# Antibody Fv edits against a Pseudonocardia Asp23/Gls24 family envelope stress response protein

Target, the Asp23/Gls24 family protein: MTSPDAPSAQPGTSAPRETAEAVAAAVLAHPEVERLDGGPFGAVASYLPGHRLLGVRVGGPGEPTEVAVVVRFGTPLPALADEVAARVRAVLGPVPVDVTFADVVLPAAAEAC

Starting Fv, with heavy (H:) and light (L:) chains each numbered sequentially: VH: QVQLQQSDAELVKPGASVKISCKASGYTYTGVVIHWVKQKPEQGLEWIGYIYLGDGSTKYNEKFKGKATLTADKSSSTAYMQLNSLTSEDSAVYFCKMIPPAYWGQGTTLTVSS VL: DIVMTQSQKFMSTSLGNRVSVTCKASQNVDEFVAWFQQKPGQSPKTLIYSATSRHSGVPDRFTGSGSGTDFTLTINNVQSEDLAEYFCQQRFTGILTFGGGTKLEIK

The two are predicted to dock like this:
């Protein structure tokens, strides 16, 4: 186990593996999100005991929570970033959120025609 | 402790509609995703769709569009699945599940019989 | 759709042995695979999520491994209560698809 930096002694400041998974599930449920991704060079990941989750890194005190997503073409990216961040905050509360768009794909082209 | 409590088994006639409930409790998140899954006897599991309790947004398996309608009551943390125009092919056990944490409801058996 | 294939429909083993259940995805799904145990007449119970993470209360004799397209659930020191069907599931895009299941019989 990587020793956590001495977090503040505040209740609920640690990011348990289930919380990171809940963030991932809420983000993946966004209709314009195709999947999670590790971002450029795989930098966005949660490295939890016995678990690795690409595309979500829950931030420590004073640090933003980071998510990286592949999204469908259509929605302007600034608005989509706000919508994704809202999904993260529905799990973590009013924390800073950084959203990275790792790729943009065509909307489910087979569905369109 | 997270629990998903589903409504009781249903016996209905062909052509009718049914609404199955899934009440989630024991979690602290304001936005959870509830998936619905169909299992027929001695057959595999089939994904129907999901609903996000945060704002009611949904996604459906194309096979179930028009058959299933997913709704939610956020204040009671309850998801609903309505199945329409029932036939014998709709007889199955239906599960709700939450990801993450990955919990399953106890299942609701639907029997469609004349 | 992402197809999850469990080529072993039935497996038979003895108490105390090690058994491995395999699951192959039709495309890369990274680590977004879960494993479930289902006994007759019961709902599935989650064993493993995100390929390798044990769900709360799952004995450490259950381990998950793999990423990408090839995934394995390993049951060490098989116990009589492990008689069940085991399914894999992916959630790479938020859409779920399931393997066909593997029934484990204990001699």

All structures and binding changes reported here were predicted by computation, and none was observed experimentally.

## H:T30F + H:D55E

The edits were H:T30F + H:D55E. Their predicted effect was a much looser hold on the target than that of the starting design, which remained the reference. H:T30 had hydrogen-bonded to the backbone of target A90, and H:D55 had formed a salt bridge with target R87. The mutant could not be placed reliably. Phenylalanine replaced a small hydroxyl side chain with a bulky ring, and glutamate extended the acid, so either may have disturbed the fit against this helix.

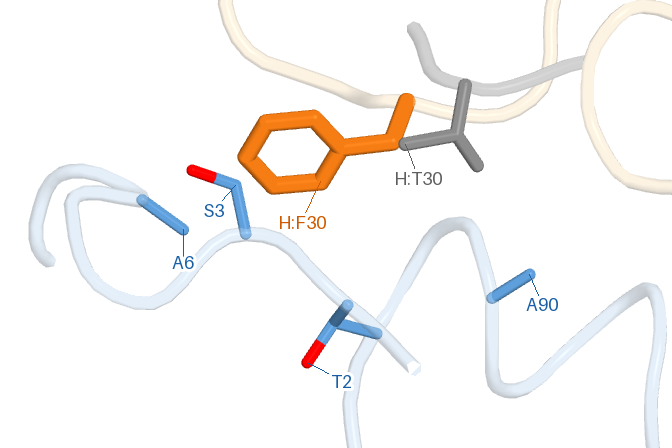
H:T30F is shown with target T2, S3, A6 and A90, with the old side chain gray, the new one orange and target residues blue. Throughout, dashed lines are the polar contacts of just the one model drawn; the discussion ignores those that don't recur across predictions.

## H:S57R + L:T52S

The H:S57R + L:T52S mutant, built from the reference, was predicted to be by far the weaker binder. H:S57 had hydrogen-bonded to target R87, and L:T52 to the backbone of target G50. No dependable binding mode emerged. Serine kept the hydroxyl at L:52, whereas arginine at H:57 introduced bulk and positive charge near another arginine, making it the more plausible culprit.

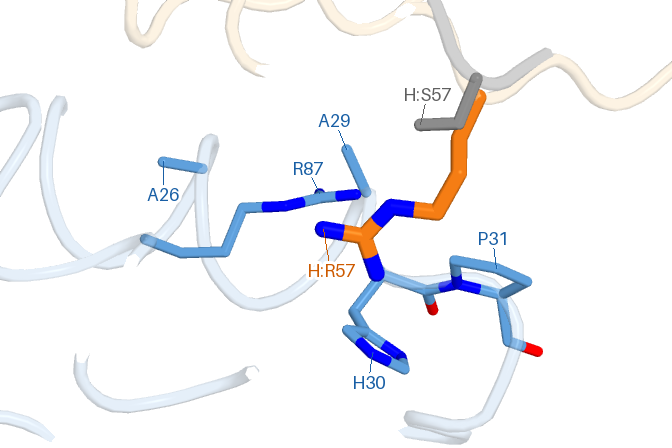
H:S57R is overlaid on the earlier pose with target A26, A29, H30, P31 and R87.

## H:P100G + L:F92Y

The H:P100G + L:F92Y mutant was predicted to gain substantial affinity and became the reference. H:P100 had rested against target E21, A22 and A25, whereas glycine only grazed the helix. L:Y92 kept the packing against target R35 and added a hydrogen bond to it.

Elsewhere, H:G31 gained a backbone hydrogen bond with target A90, H:P101 packed against target E18 and L:R91 against target L28, although H:S57 lost its bond to target R87. Removing the proline ring may have let the loops settle more closely, but the edits' contributions could not be separated.

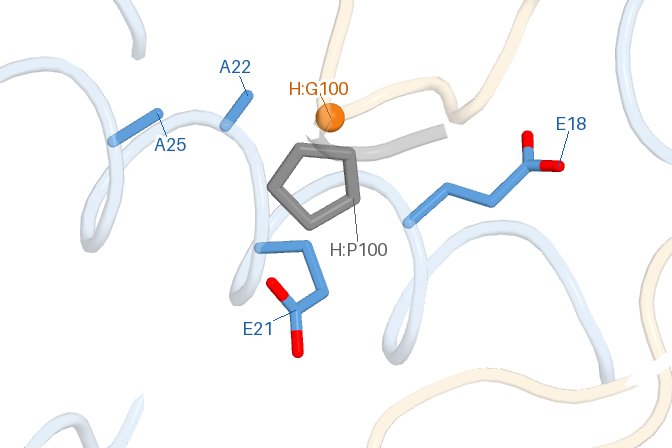
H:P100G is shown with target E18, E21, A22 and A25.

## L:F32L + L:T93G

With L:F32L + L:T93G, the modelled hold on the target was much looser. In the reference, L:F32 lay against target L54, while L:T93 only brushed target L28 and E34. The mutant's position was unresolved. Leucine may have covered the hydrophobic strand less well than the aromatic ring, or glycine may have made CDR-L3 too flexible.

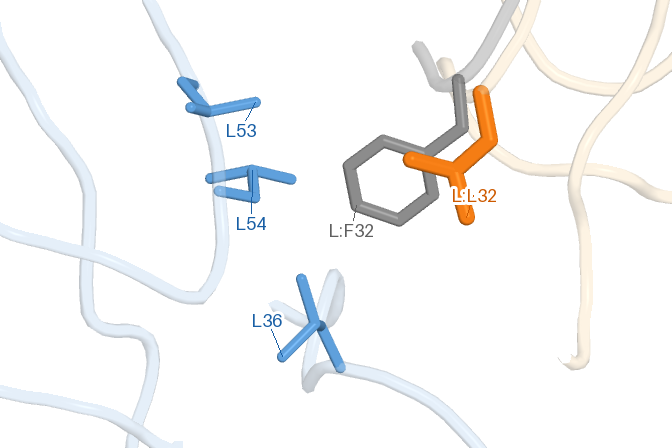
L:F32L is overlaid on the earlier pose with target L36, L53 and L54.

## H:G31A + L:E31D

Built from the reference, H:G31A + L:E31D was computed to be a far weaker binder. H:G31 had hydrogen-bonded to the backbone of target A90, and L:E31 to that of target L54. Both bonds disappeared as the pose shifted, leaving H:A31 marginally in contact with target A90 and L:D31 with target H51 and R52. Packing of L:S53 on target H51 and L:R91 on target L28 was also lost. The added methyl may have hindered the backbone approach, and aspartate may have been too short.

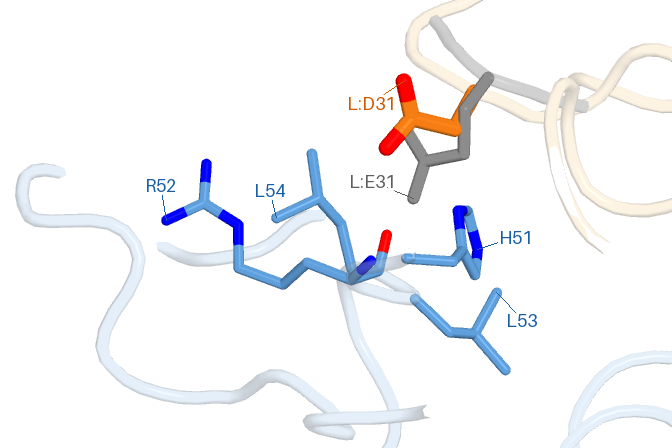
L:E31D is shown with target H51, R52, L53 and L54.

## H:Y29F + H:G100V

The H:Y29F + H:G100V mutant was predicted to lose much of its affinity. H:Y29 had packed against target A22 and V91, but phenylalanine made no persistent contact. H:V100 packed against target E21 and A22, and H:S57 picked up contacts with target P31 and R87. However, H:T30 and H:G31 lost their backbone bonds with target A90, and H:P101 left target E18. Valine may have propped the heavy chain away from the target, though the missing tyrosine hydroxyl could also have mattered.

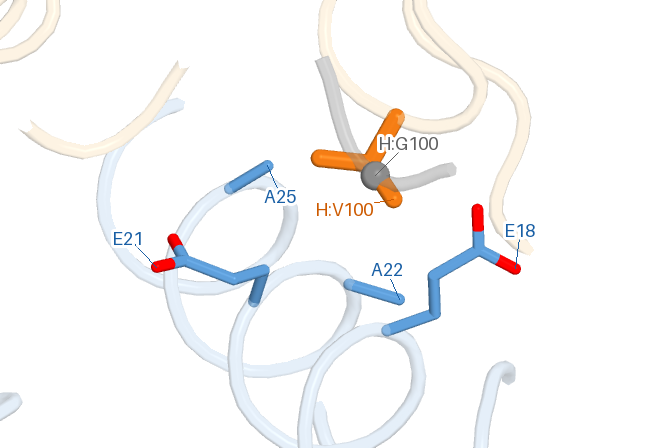
H:G100V is shown with target E18, E21, A22 and A25.

## L:R91G + L:T93S

The edits were L:R91G + L:T93S, and the predicted effect was a far looser hold. L:R91 had formed a salt bridge with target E21 and packed against target L28, whereas L:T93 had been peripheral. No trustworthy complex was obtained. Removing the long side chain at L:91 probably left a gap and loosened the loop, a more drastic change than exchanging threonine for serine.

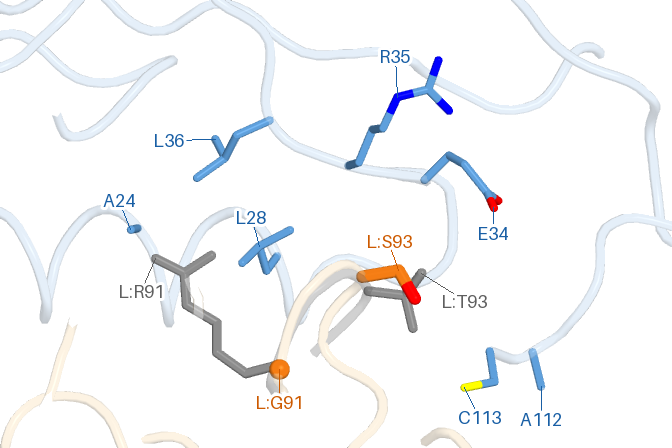
L:R91G + L:T93S is shown with target A24, L28, E34, R35, L36, A112 and C113.

## H:S57R + L:Y92R

The H:S57R + L:Y92R mutant, derived from the reference, was expected to be much the weaker binder. H:S57 had lightly touched target A29 and R87, and L:Y92 had both packed against and hydrogen-bonded to target R35. The mutant had no well-defined pose. Each edit put an arginine near a target arginine, so charge repulsion was a reasonable inference.

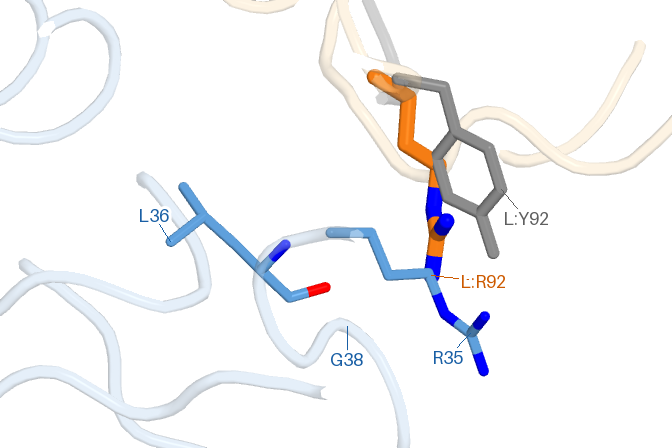
L:Y92R is overlaid on the earlier pose with target R35, L36 and G38.

## H:G31A + L:Y92R

The H:G31A + L:Y92R mutant was predicted to suffer a large loss of affinity. The edits altered the glycine bonded to target A90 and the tyrosine lying against target R35, and the binding mode became uncertain. Crowding at the former and like charges at the latter were both possible causes, since neither edit had been tested alone.

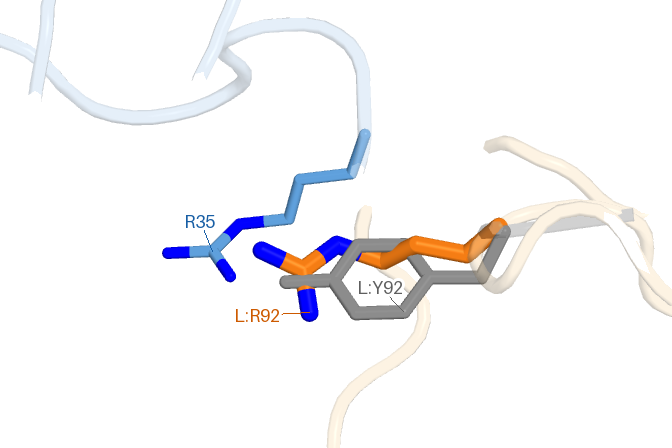
L:Y92R is overlaid on the earlier pose with target R35.

## H:G31D + L:R91N

With H:G31D + L:R91N, the computed hold was much looser. The reference had relied on H:G31 at target A90 and on L:R91 at target E21 and L28, and the mutant could not be positioned with confidence. Aspartate, like alanine, may have obstructed the close backbone approach. Asparagine was probably too short and polar to fill the arginine's place.

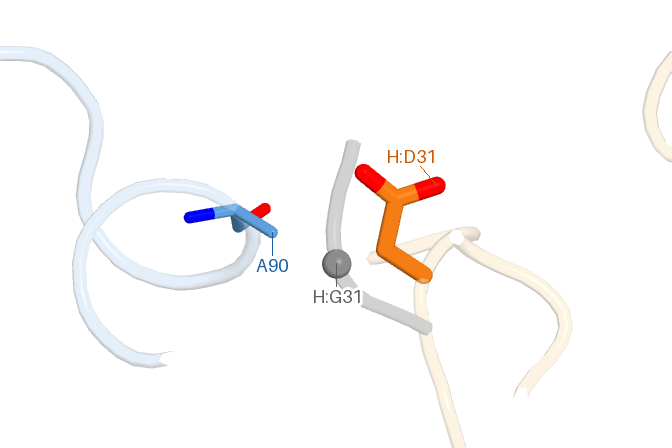
H:G31D is shown with target A90.

## H:Y52D + L:E31L

Made from the reference, H:Y52D + L:E31L was predicted to bind far more weakly. H:Y52 had packed against target A26 and R87, and L:E31 had hydrogen-bonded to the backbone of target L54. No reliable pose was found. Although aspartate complemented the charge of target R87, it lacked the ring's packing surface, and leucine offered no side-chain hydrogen bond. Either deficit could have contributed.

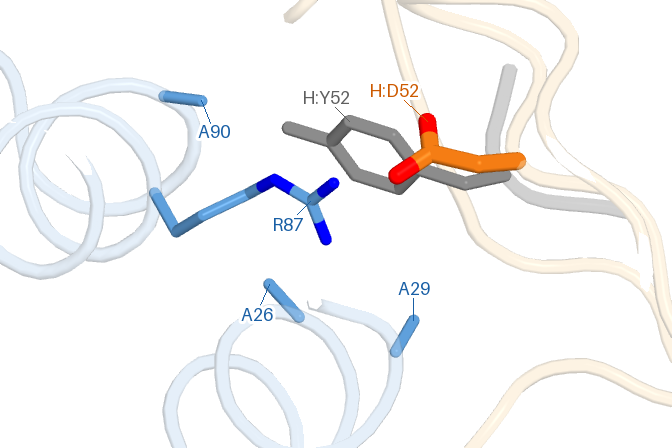
H:Y52D is overlaid on the earlier pose with target A26, A29, R87 and A90.

## H:G100L + L:G94V

The H:G100L + L:G94V mutant was predicted to lose affinity, though less severely. Both glycines had made only glancing contacts, whereas H:L100 packed against target E21 and L:V94 against target L28. The pose shifted, bringing H:T28 into a hydrogen bond with target E18 and H:Y29 against target E18 and T19. As with H:V100, the backbone bonds of H:T30 and H:G31 to target A90 and the packing of H:P101 on target E18 were lost. This repetition suggested that bulk at H:100 displaced more useful contacts than it created.

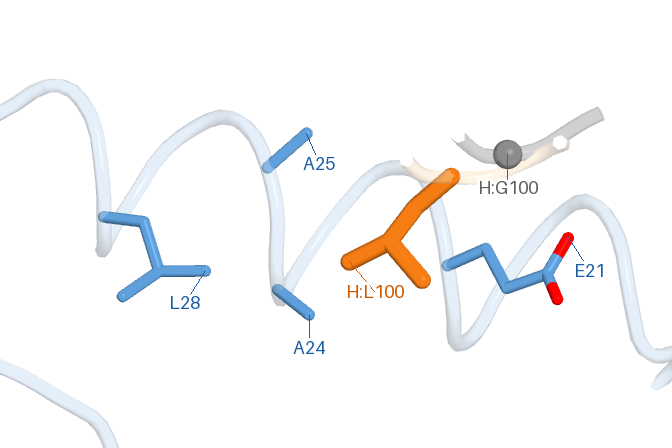
H:G100L is shown with target E21, A24, A25 and L28, with the old binder overlaid on the new pose.

## H:D55N + H:S57T

The edits were H:D55N + H:S57T. Their modelled effect was a much looser hold. H:D55 had been paired with target R87, while H:S57 sat at the edge of contact with target A29 and R87. The mutant's placement was uncertain. Asparagine removed the charge that glutamate had earlier repositioned, consistent with a need for a short acid, but the added methyl of threonine could also have interfered.

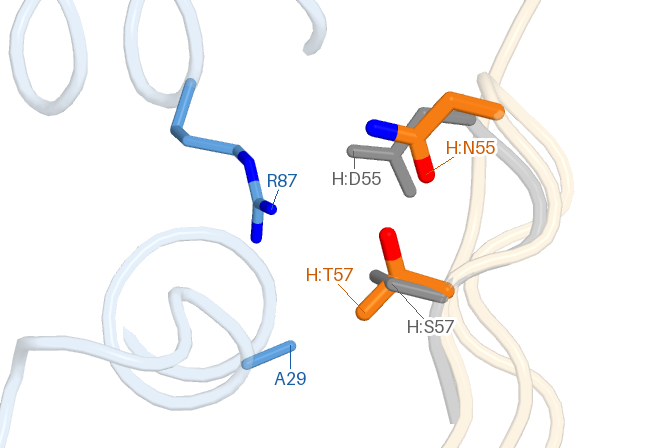
H:D55N + H:S57T is overlaid on the earlier pose with target A29 and R87.

## H:A102Q + L:R91M

The H:A102Q + L:R91M mutant, built from the reference, was predicted to be the stronger binder and replaced it. H:A102 had made no lasting contact, but glutamine packed against target E21 and hydrogen-bonded to it. L:M91 gave up the salt bridge to that glutamate and only skimmed target A24, A25 and L28.

H:I99 and the H:G100 backbone also engaged target E21, and L:Y49 packed against target E18. L:S50 lost its bond to target E21, and L:S53 its packing on target H51. The heavy chain appeared to have taken over the glutamate, while methionine, unlike glycine or asparagine, may have preserved enough bulk at L:91.

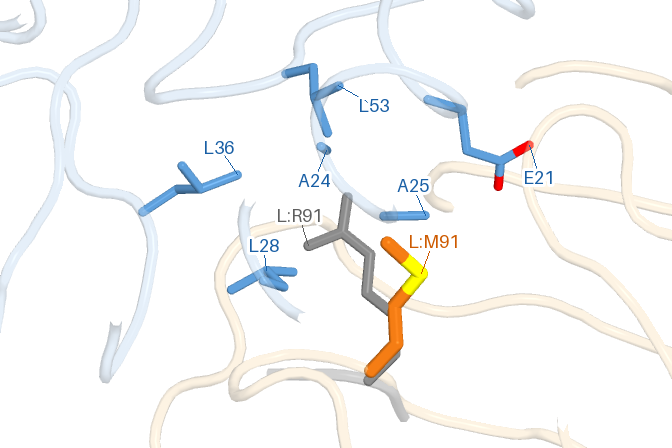
L:R91M is shown with target E21, A24, A25, L28, L36 and L53.

## H:Q102A + L:Y92F

The H:Q102A + L:Y92F mutant was predicted to lose much affinity relative to the new reference. H:A102 lost the glutamine's contacts with target E21, and the H:G100 backbone bond to that residue also disappeared. L:F92 still packed against target R35 but no longer hydrogen-bonded to it. New packing of H:V33 on target A25 and L:M91 on target L28 apparently did not compensate. The result supported the value of these polar contacts without apportioning it between them.

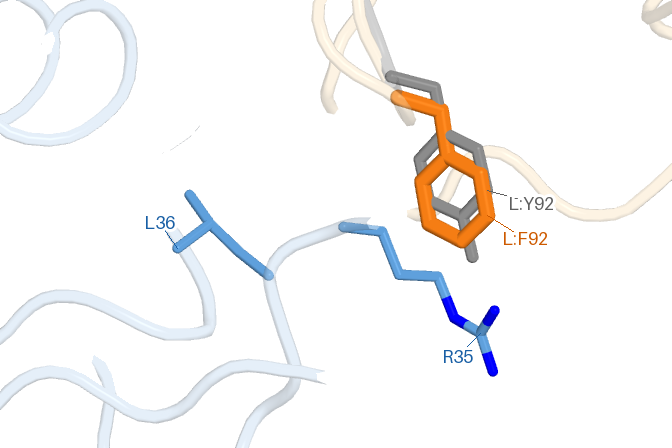
L:Y92F is shown with target R35 and L36.

## Final design and target preferences

The best design carried H:P100G + H:A102Q + L:R91M + L:F92Y. It had a confidently modelled interface and was predicted to bind far more strongly than the starting Fv.

Final sequence: VH: QVQLQQSDAELVKPGASVKISCKASGYTYTGVVIHWVKQKPEQGLEWIGYIYLGDGSTKYNEKFKGKATLTADKSSSTAYMQLNSLTSEDSAVYFCKMIGPQYWGQGTTLTVSS VL: DIVMTQSQKFMSTSLGNRVSVTCKASQNVDEFVAWFQQKPGQSPKTLIYSATSRHSGVPDRFTGSGSGTDFTLTINNVQSEDLAEYFCQQMYTGILTFGGGTKLEIK

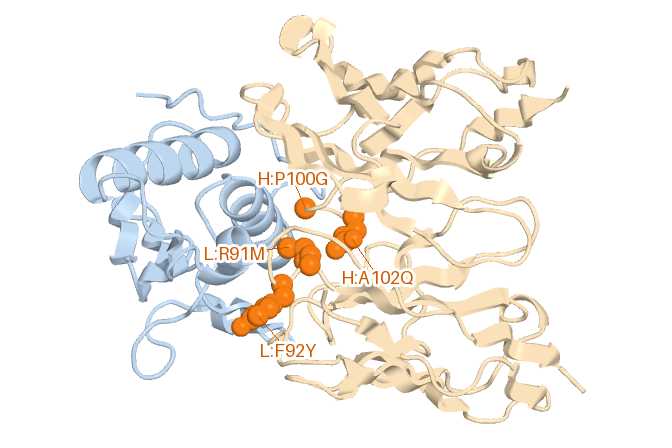
The final complex is shown with the target pale blue, the binder pale orange and the side chains that differ from the start as orange spheres.

Because all edits were paired, preferences at single positions remained inferences. Along the target helix bearing E18 and E21, the predictions favored glycine at H:100, packing by H:I99, H:P101 and L:Y49, and a hydrogen-bonding glutamine at H:102. With that glutamine present, a long neutral side chain could replace arginine at L:91.

At target R87 and A90, they favored a small hydroxyl residue at H:30, glycine at H:31, an aromatic ring at H:52, aspartate at H:55 and serine at H:57, with H:Y29 against target A22 and V91. On the target strands, they favored tyrosine at L:92 for R35, phenylalanine at L:32 for L36 and L53, and glutamate at L:31, which formed a salt bridge with target R52 in the final model.

The predictions argued against arginines facing target R35 or R87, any added side chain at H:31, bulk at H:100, short residues at L:91, and new hydrophobic packing gained at the expense of the backbone bonds to target A90.